# Reading a minibinder interface, one mutation at a time

The starting design is an 89-residue minibinder, modelled against a DUF370 domain-containing protein from Paenibacillus.

Target sequence: MTFEAGQVLVSDQDFESAIKHKVLVHVSQNGVRQRPINTISGYNEKTITLSDGKRILREAHIFRTLTEEESKEQQ

Starting design: SNNVVPIAGMDVDRRLFEALPPDHQRVVTEALRAIAAAPVATRSEIEGLVRELRGLVRRFEALGSKNEFIKSRLRSTQAYLRFLEDEAQ

Folding the sequences together gives this model.
Amino acid sequence: MTFEAGQVLVSDQDFESAIKHKVLVHVSQNGVRQRPINTISGYNEKTITLSDGKRILREAHIFRTLTEEESKEQQ
Amino acid sequence: SNNVVPIAGMDVDRRLFEALPPDHQRVVTEALRAIAAAPVATRSEIEGLVRELRGLVRRFEALGSKNEFIKSRLRSTQAYLRFLEDEAQ
Repeated sequence: MTFEAGQVLVSDQDFESAIKHKVLVHVSQNGVRQRPINTISGYNEKTITLSDGKRILREAHIFRTLTEEESKEQQ
Repeated sequence: SNNVVPIAGMDVDRRLFEALPPDHQRVVTEALRAIAAAPVATRSEIEGLVRELRGLVRRFEALGSKNEFIKSRLRSTQAYLRFLEDEAQ
């Protein structure tokens, strides 16, 4: 399953699919955004682990795929 | 473009941040620095971070702010505090 641009990830299935397809993920919370843009390497009930090893809280953040514009910026 | 303020490896919305008084900005900045450490904290660092986050929660509460960005920063600080307290056990 592929994701739409700017799609919010919520369920374990979303995170599992994002790991499988090596999807770049935007991570934010109310006006604060994580850097750099990363893929996801793992998850559990409480955290999403980014490919650089950061354990980000699921409850405190919005995880989403890149918008079309953001994807162009990565090139 | 100058629409973000880089703090502790995060991009912070400039409009929301610069609308705050300087003393509120300082609390937010220190909270973001502590929160930046939490995702990669080693077990030896956890107790120190818990103490630091508890102090920051008290500082947020002392501001008495009704600002939604400040409230959000407090909630985030509390979430990480709770997570690390559980890790410390």

The binder's second strand, with the loop just before it, pairs with the target's backbone from Gly31 to Arg35. Its second helix meets target Lys54 to Ile56, and its fourth helix stretches from target Gln29 and Asn30 across Leu57 to Lys46. Target Val32 lies among several nonpolar binder side chains.

Every structure and every change in binding here is computed, and none is measured. Each variant is compared with the working design, the best so far, which at first is the starting design.

## Phe83 to Gln

Suppose we change binder Phe83 to Gln. What happens to binding?

Prediction: Binding decreases. The ring, on the fourth helix, rests against target Lys46, Thr47, Arg55 and Leu57, while glutamine reaches only Leu57. A flexible, polar side chain probably covers this patch less well. Phe83 stays.

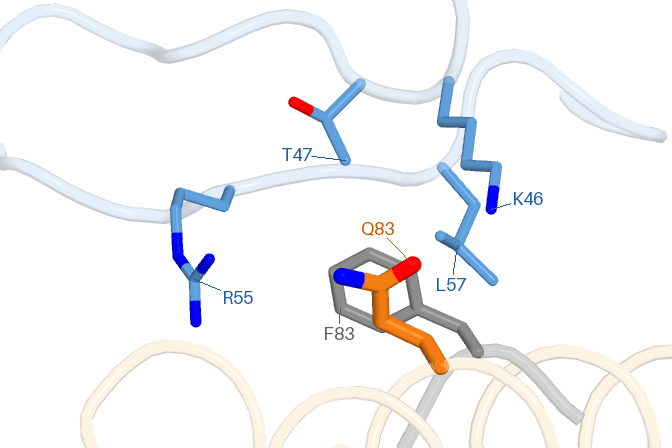
Phe83 to Gln, with the old side chain in gray, the new one in orange, and target Lys46, Thr47, Arg55 and Leu57 in blue. In every panel, a dashed line is a polar contact in that particular model; the text follows the consensus of the predictions, so the two can differ.

## Ser76 to Asn

What impact does Ser76 to Asn have on binding strength?

Prediction: Strength is essentially unaffected. Serine, also on the fourth helix, hydrogen-bonds to target Gln29. Asparagine keeps that bond and adds some packing against the same residue, to no clear benefit, so serine remains.

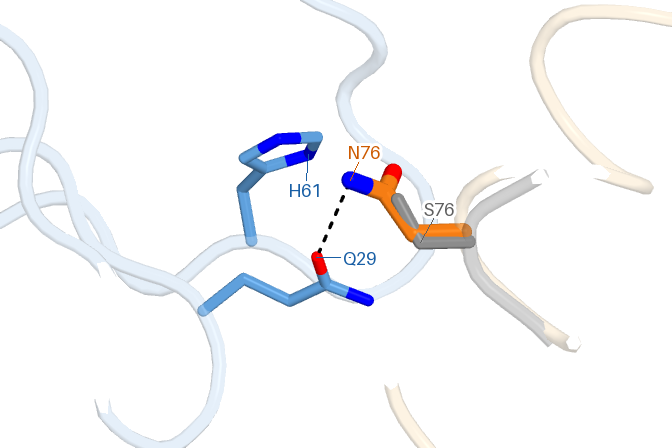
Ser76 to Asn, with target Gln29 and His61.

## Arg73 to Met

How would binding shift if the binder took on Arg73 to Met?

Prediction: It would probably strengthen. On the fourth helix, arginine hydrogen-bonds to the side chain and backbone of target Gln29 and leans on Gln29 and Val32. Methionine merely grazes both, while binder Tyr80 exchanges packing against target His61 for a hydrogen bond.

The contacts do not readily explain the gain. Perhaps holding a charge beside nonpolar Val32 costs more than arginine's bonds repay. Met73 joins the working design.

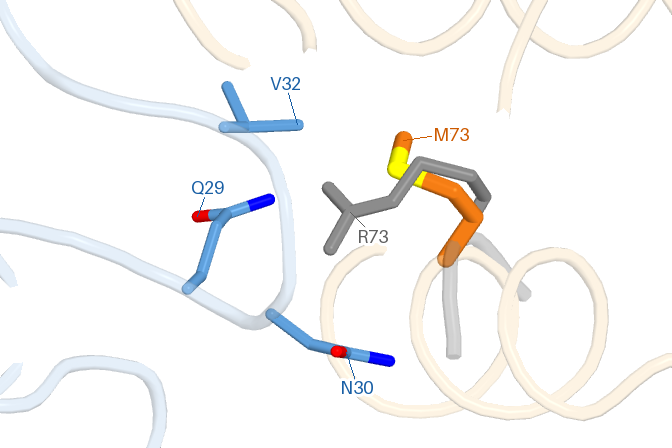
Arg73 to Met, with target Gln29, Asn30 and Val32.

## Phe83 to Asp

What happens to binding if we introduce Phe83 to Asp?

Prediction: Binding decreases sharply. Aspartate keeps contact with target Leu57 but loses Thr47 and Arg55, and binder Tyr80 loses its bond to target His61. Despite the positive charges nearby, no salt bridge appears. As with glutamine, lost nonpolar cover is the likely cause, perhaps worsened by a charge next to leucine. Phe83 is kept.

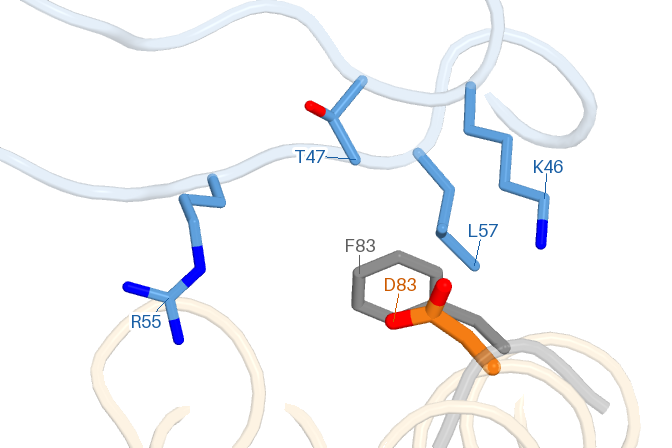
Phe83 to Asp, with target Lys46, Thr47, Arg55 and Leu57.

## Ser76 to Leu

How does Ser76 to Leu affect binding strength?

Prediction: Strength is about the same. In this working design, serine only brushes target Gln29 and Ala60. Leucine settles against Gln29, and contacts shift at binder Ser72, Met73 and Tyr80, without net benefit. The mutation is not adopted.

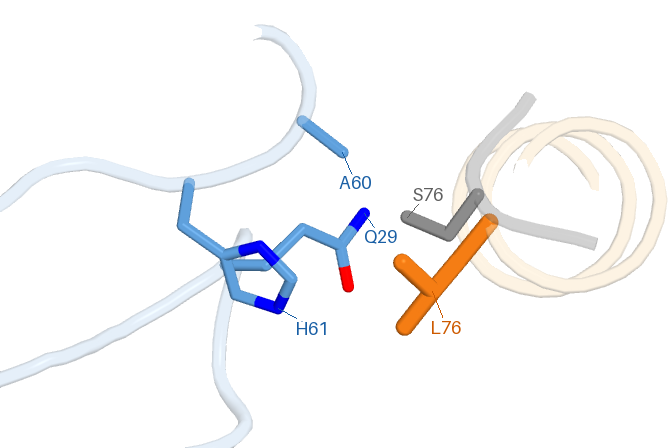
Ser76 to Leu, with target Gln29, Ala60 and His61.

## Gly9 to Tyr

Would binding shift with Gly9 changed to Tyr?

Prediction: It would probably not shift. This loop glycine shares a backbone hydrogen bond with target Arg35. Tyrosine loses the bond and makes only faint contact, suggesting that this end of the strand pairing is dispensable. Gly9 stays.

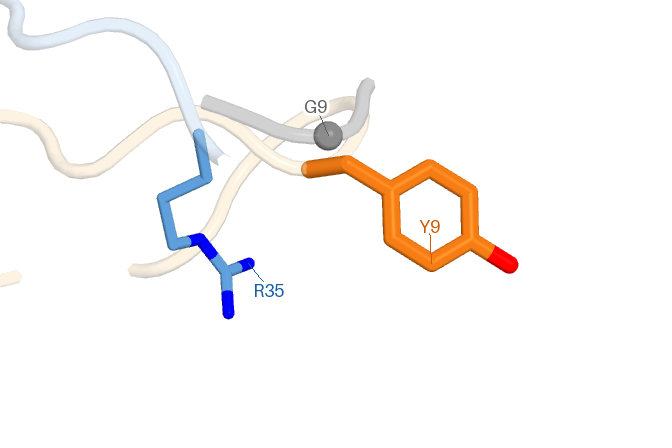
Gly9 to Tyr, with target Arg35.

## Leu32 to Phe

Say binder Leu32 becomes Phe. What happens to binding?

Prediction: Binding drops steeply. Both side chains reach from the second helix to target Val32. With the ring in place, however, binder Met10 loses contact with target Arg33, and binder Pro39 loses its backbone bond to target Arg55. The extra bulk may push neighboring parts of the interface out of position. Leu32 is retained.

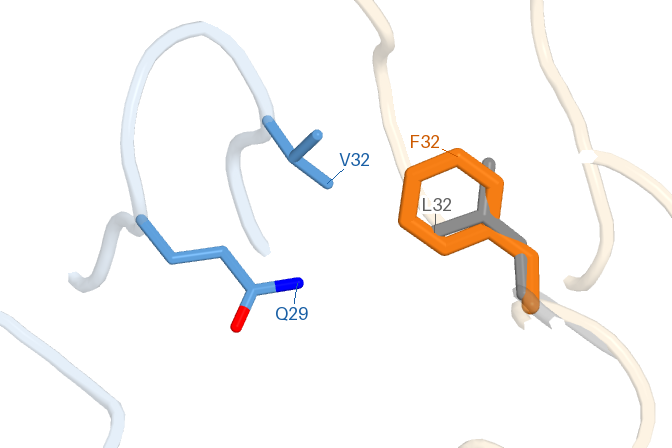
Binder Leu32 to Phe, with target Gln29 and Val32.

## Ile35 to Asn

What does binder Ile35 to Asn do to binding strength?

Prediction: Strength decreases. Isoleucine has only glancing contact with target Gln29, and asparagine has no lasting target contact. Further along the second helix, binder Pro39 comes away from target Lys54 and Ile56 and trades its backbone pairing with Arg55 for a different hydrogen bond. New packing by binder Val40 and Tyr80 does not compensate. Isoleucine probably helps position this helix, and it stays.

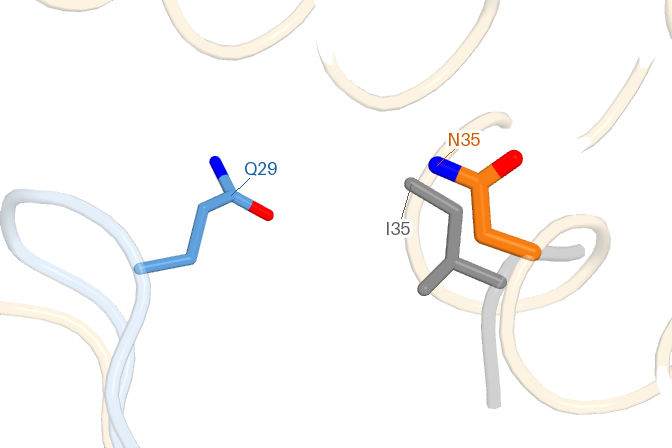
Binder Ile35 to Asn, with target Gln29.

## Tyr80 to Phe

How would binding respond if the binder took on Tyr80 to Phe?

Prediction: It would likely weaken a great deal. Tyrosine, on the fourth helix, lies against target Leu57 and hydrogen-bonds to both the Leu57 backbone and His61. Phenylalanine touches both residues but lacks the hydroxyl that makes those bonds. Since that group is the only chemical difference, it appears to be an important anchor. Tyr80 remains.

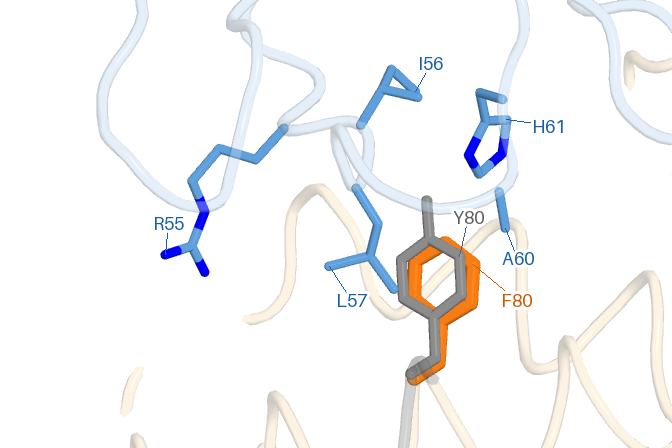
Tyr80 to Phe, with target Arg55, Ile56, Leu57, Ala60 and His61.

## Val12 to Thr

If we introduce Val12 to Thr, what happens to binding?

Prediction: Binding decreases greatly. Valine, on the second strand, nestles against target Val32. Threonine hardly reaches it, and neighboring binder Asp11 loses its salt bridge to target Arg33. The two side chains are similar in shape, so the likely trouble is a hydroxyl in a nonpolar cluster. Val12 is kept.

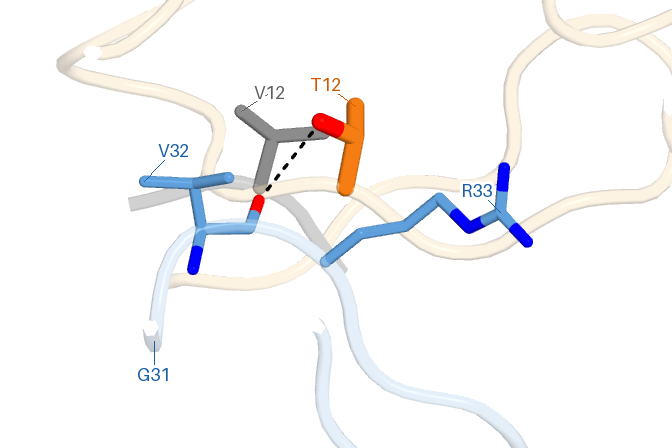
Val12 to Thr, with target Gly31, Val32 and Arg33.

## Pro39 to Gln

What is the impact of Pro39 to Gln on binding strength?

Prediction: Strength increases. Like proline, glutamine sits against target Lys54, Arg55 and Ile56 and shares a backbone bond with Arg55. Elsewhere, binder Met10 loses touch with target Arg33, and binder Tyr80 goes from bonding with target His61 to packing against it.

These contacts leave the gain unexplained, though removing proline's rigid ring may let the second helix settle more comfortably. Gln39 joins Met73 in the working design.

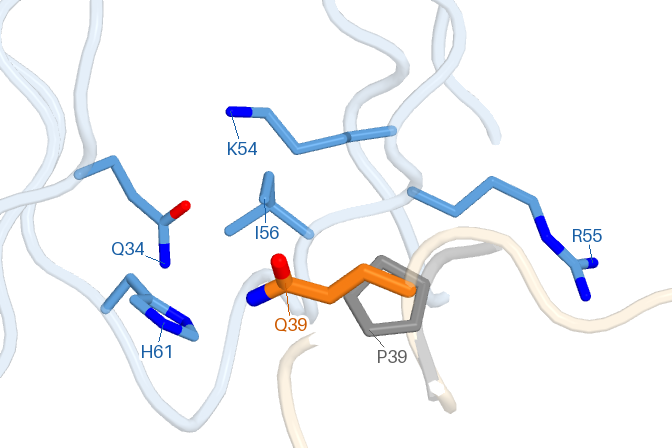
Pro39 to Gln, with target Gln34, Lys54, Arg55, Ile56 and His61.

## Asp86 to Trp

How would binding shift with Trp in place of Asp86?

Prediction: It would probably hold steady. Aspartate, near the end of the fourth helix, forms a salt bridge with target Lys46. Tryptophan packs against the lysine instead, and binder Phe83 now does too. Packing may offset the lost charge pair, but Asp86 stays.

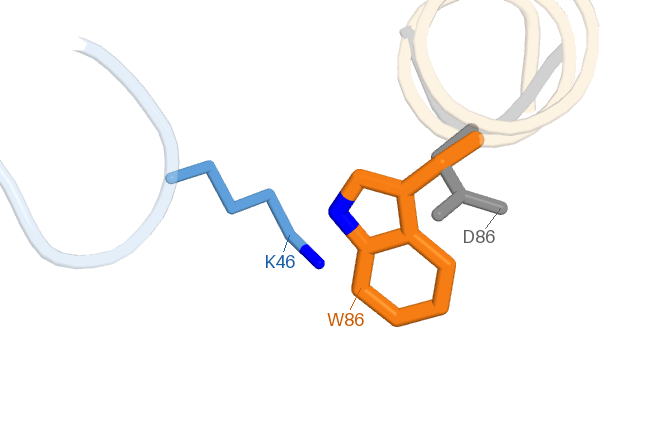
Asp86 to Trp, with target Lys46.

## Gln39 to Glu

Suppose Gln39 becomes Glu. What happens to binding?

Prediction: Binding stays put. Glutamate keeps the backbone bond to target Arg55 and the contacts with Lys54 and Ile56, giving up packing on Arg55 and gaining a hydrogen bond to Gln34. Its charge brings no evident advantage, and Gln39 remains.

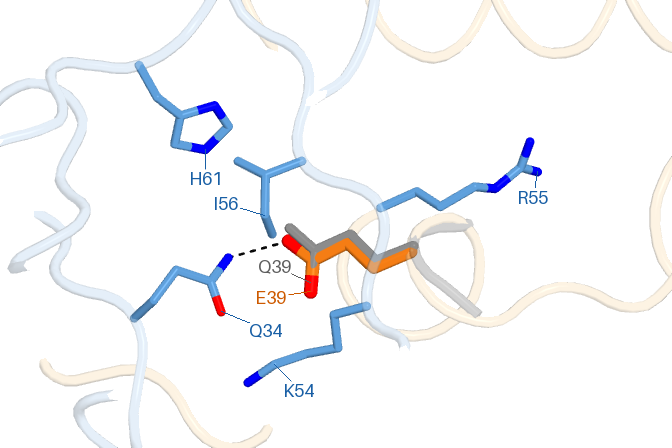
Gln39 to Glu, with target Gln34, Lys54, Arg55, Ile56 and His61.

## Met10 to Gln

What effect does Met10 to Gln have on binding strength?

Prediction: Strength barely changes. Methionine, on the second strand, touches target Val32 and Gln34. Glutamine still meets Val32 and hydrogen-bonds to Gln34, which may be why polarity is tolerated here. Met10 is retained.

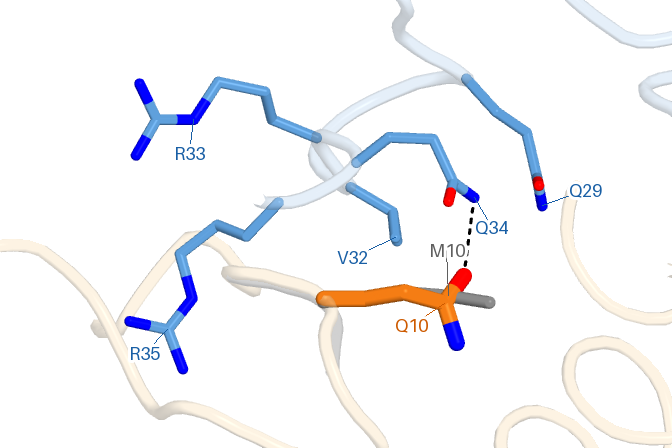
Met10 to Gln, with target Gln29, Val32, Arg33, Gln34 and Arg35.

## Ser76 to Ala

Would binding move if the binder took on Ser76 to Ala?

Prediction: It would probably not. Serine hydrogen-bonds to target Gln29 in the current working design, whereas alanine simply rests against it. Together with the asparagine and leucine variants, this suggests the bond contributes little. Ser76 stays.

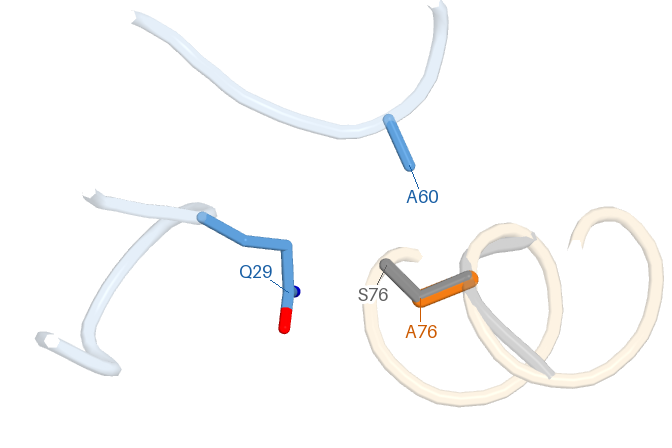
Ser76 to Ala, with target Gln29 and Ala60.

## Glu68 to Pro

What happens to binding when we introduce Glu68 to Pro?

Prediction: Binding stays about level. Both residues only skim target Asn30. Proline often disrupts helices, but this position is early in the fourth helix, where it may be easier to accommodate. Glu68 is kept.

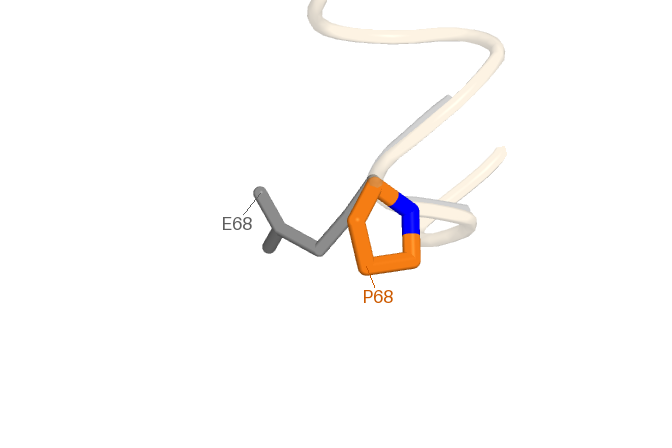
Glu68 to Pro, with no target residue near enough to be drawn.

## Asp86 to Tyr

How does Asp86 to Tyr bear on binding strength?

Prediction: Strength is largely unaffected. Like tryptophan, tyrosine replaces the salt bridge to target Lys46 with packing, and binder Phe83 also meets the lysine. The exchange again seems even, and Asp86 remains.

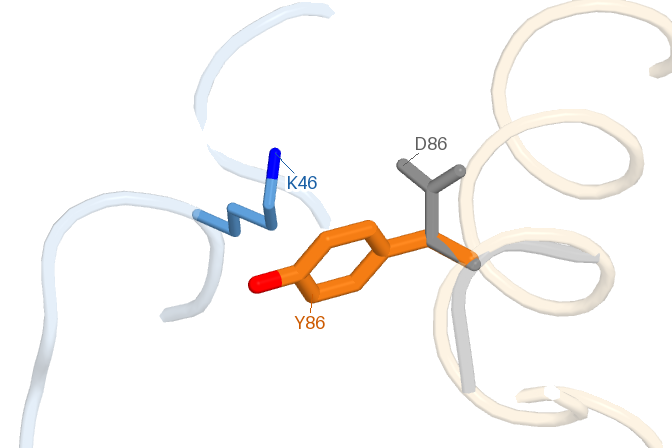
Asp86 to Tyr, with target Lys46.

## Asp86 to Glu

How would binding shift if Asp86 became Glu?

Prediction: It would likely stay where it is. Glutamate is one carbon longer and preserves the salt bridge to target Lys46, whose flexible side chain can presumably meet either acid. The mutation is not carried forward.

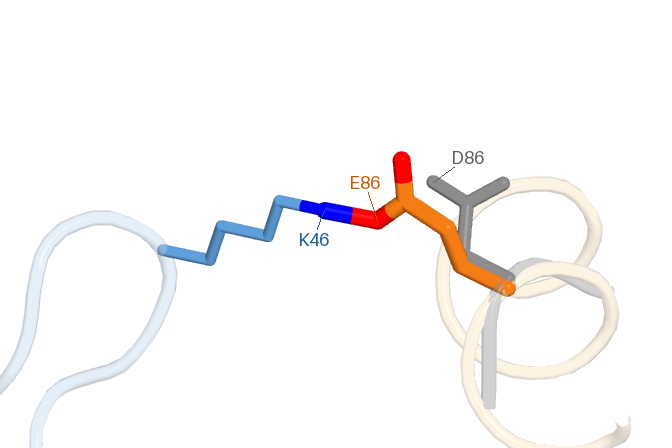
Asp86 to Glu, with target Lys46.

## Asp13 to Glu

Say we introduce Asp13 to Glu. What happens to binding?

Prediction: Binding is about unchanged. Both residues touch target Gly31 and pair with its backbone, although binder Phe69 loses its own contact with Gly31. Because this strand's bond runs through the main chain, side-chain length may matter little. Asp13 stays.

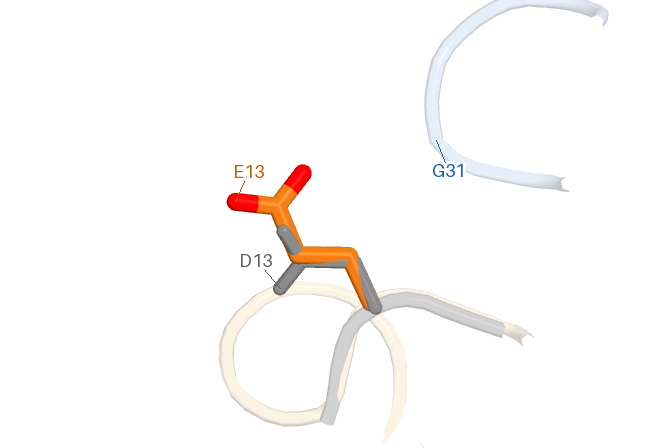
Asp13 to Glu, with target Gly31.

## The resulting design

The best design overall carries Arg73 to Met and Pro39 to Gln. It is predicted to bind much better than the starting design, and its interface is modelled with confidence.

Final design: SNNVVPIAGMDVDRRLFEALPPDHQRVVTEALRAIAAAQVATRSEIEGLVRELRGLVRRFEALGSKNEFIKSMLRSTQAYLRFLEDEAQ

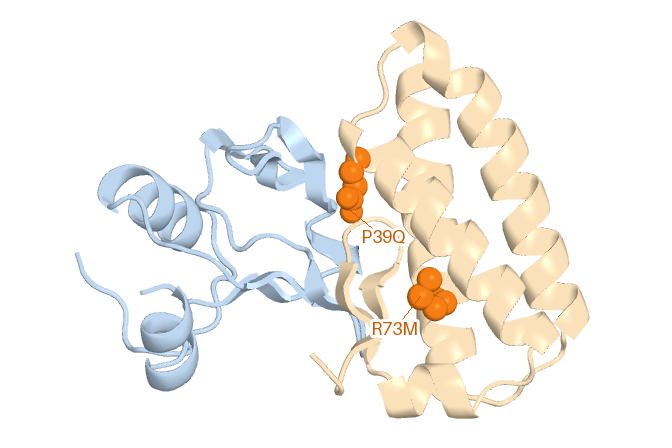
The whole final complex, with the target in pale blue, the binder in pale orange, and the side chains that differ from the start as orange spheres.

## What this target wants

Around target Val32, the predictions favor nonpolar side chains of the right size: valine at binder position 12 and leucine at 32, with methionine preferred to arginine at 73. Around target Leu57, they favor phenylalanine at binder position 83 and tyrosine at 80, whose hydroxyl bonds to the target backbone.

The favored design also pairs backbones, binder Asp11 and Asp13 with target Arg33 and Gly31, and binder position 39 with target Arg55. Glutamine at 39 is preferred to proline, and glutamate does about as well. Binder positions 9, 10, 13, 68, 76 and 86 tolerate the replacements tried, without gaining from them.

The predictions argue against polar replacements for binder Val12, Ile35 and Phe83, against a bulky ring in place of Leu32, and against removing the hydroxyl of Tyr80.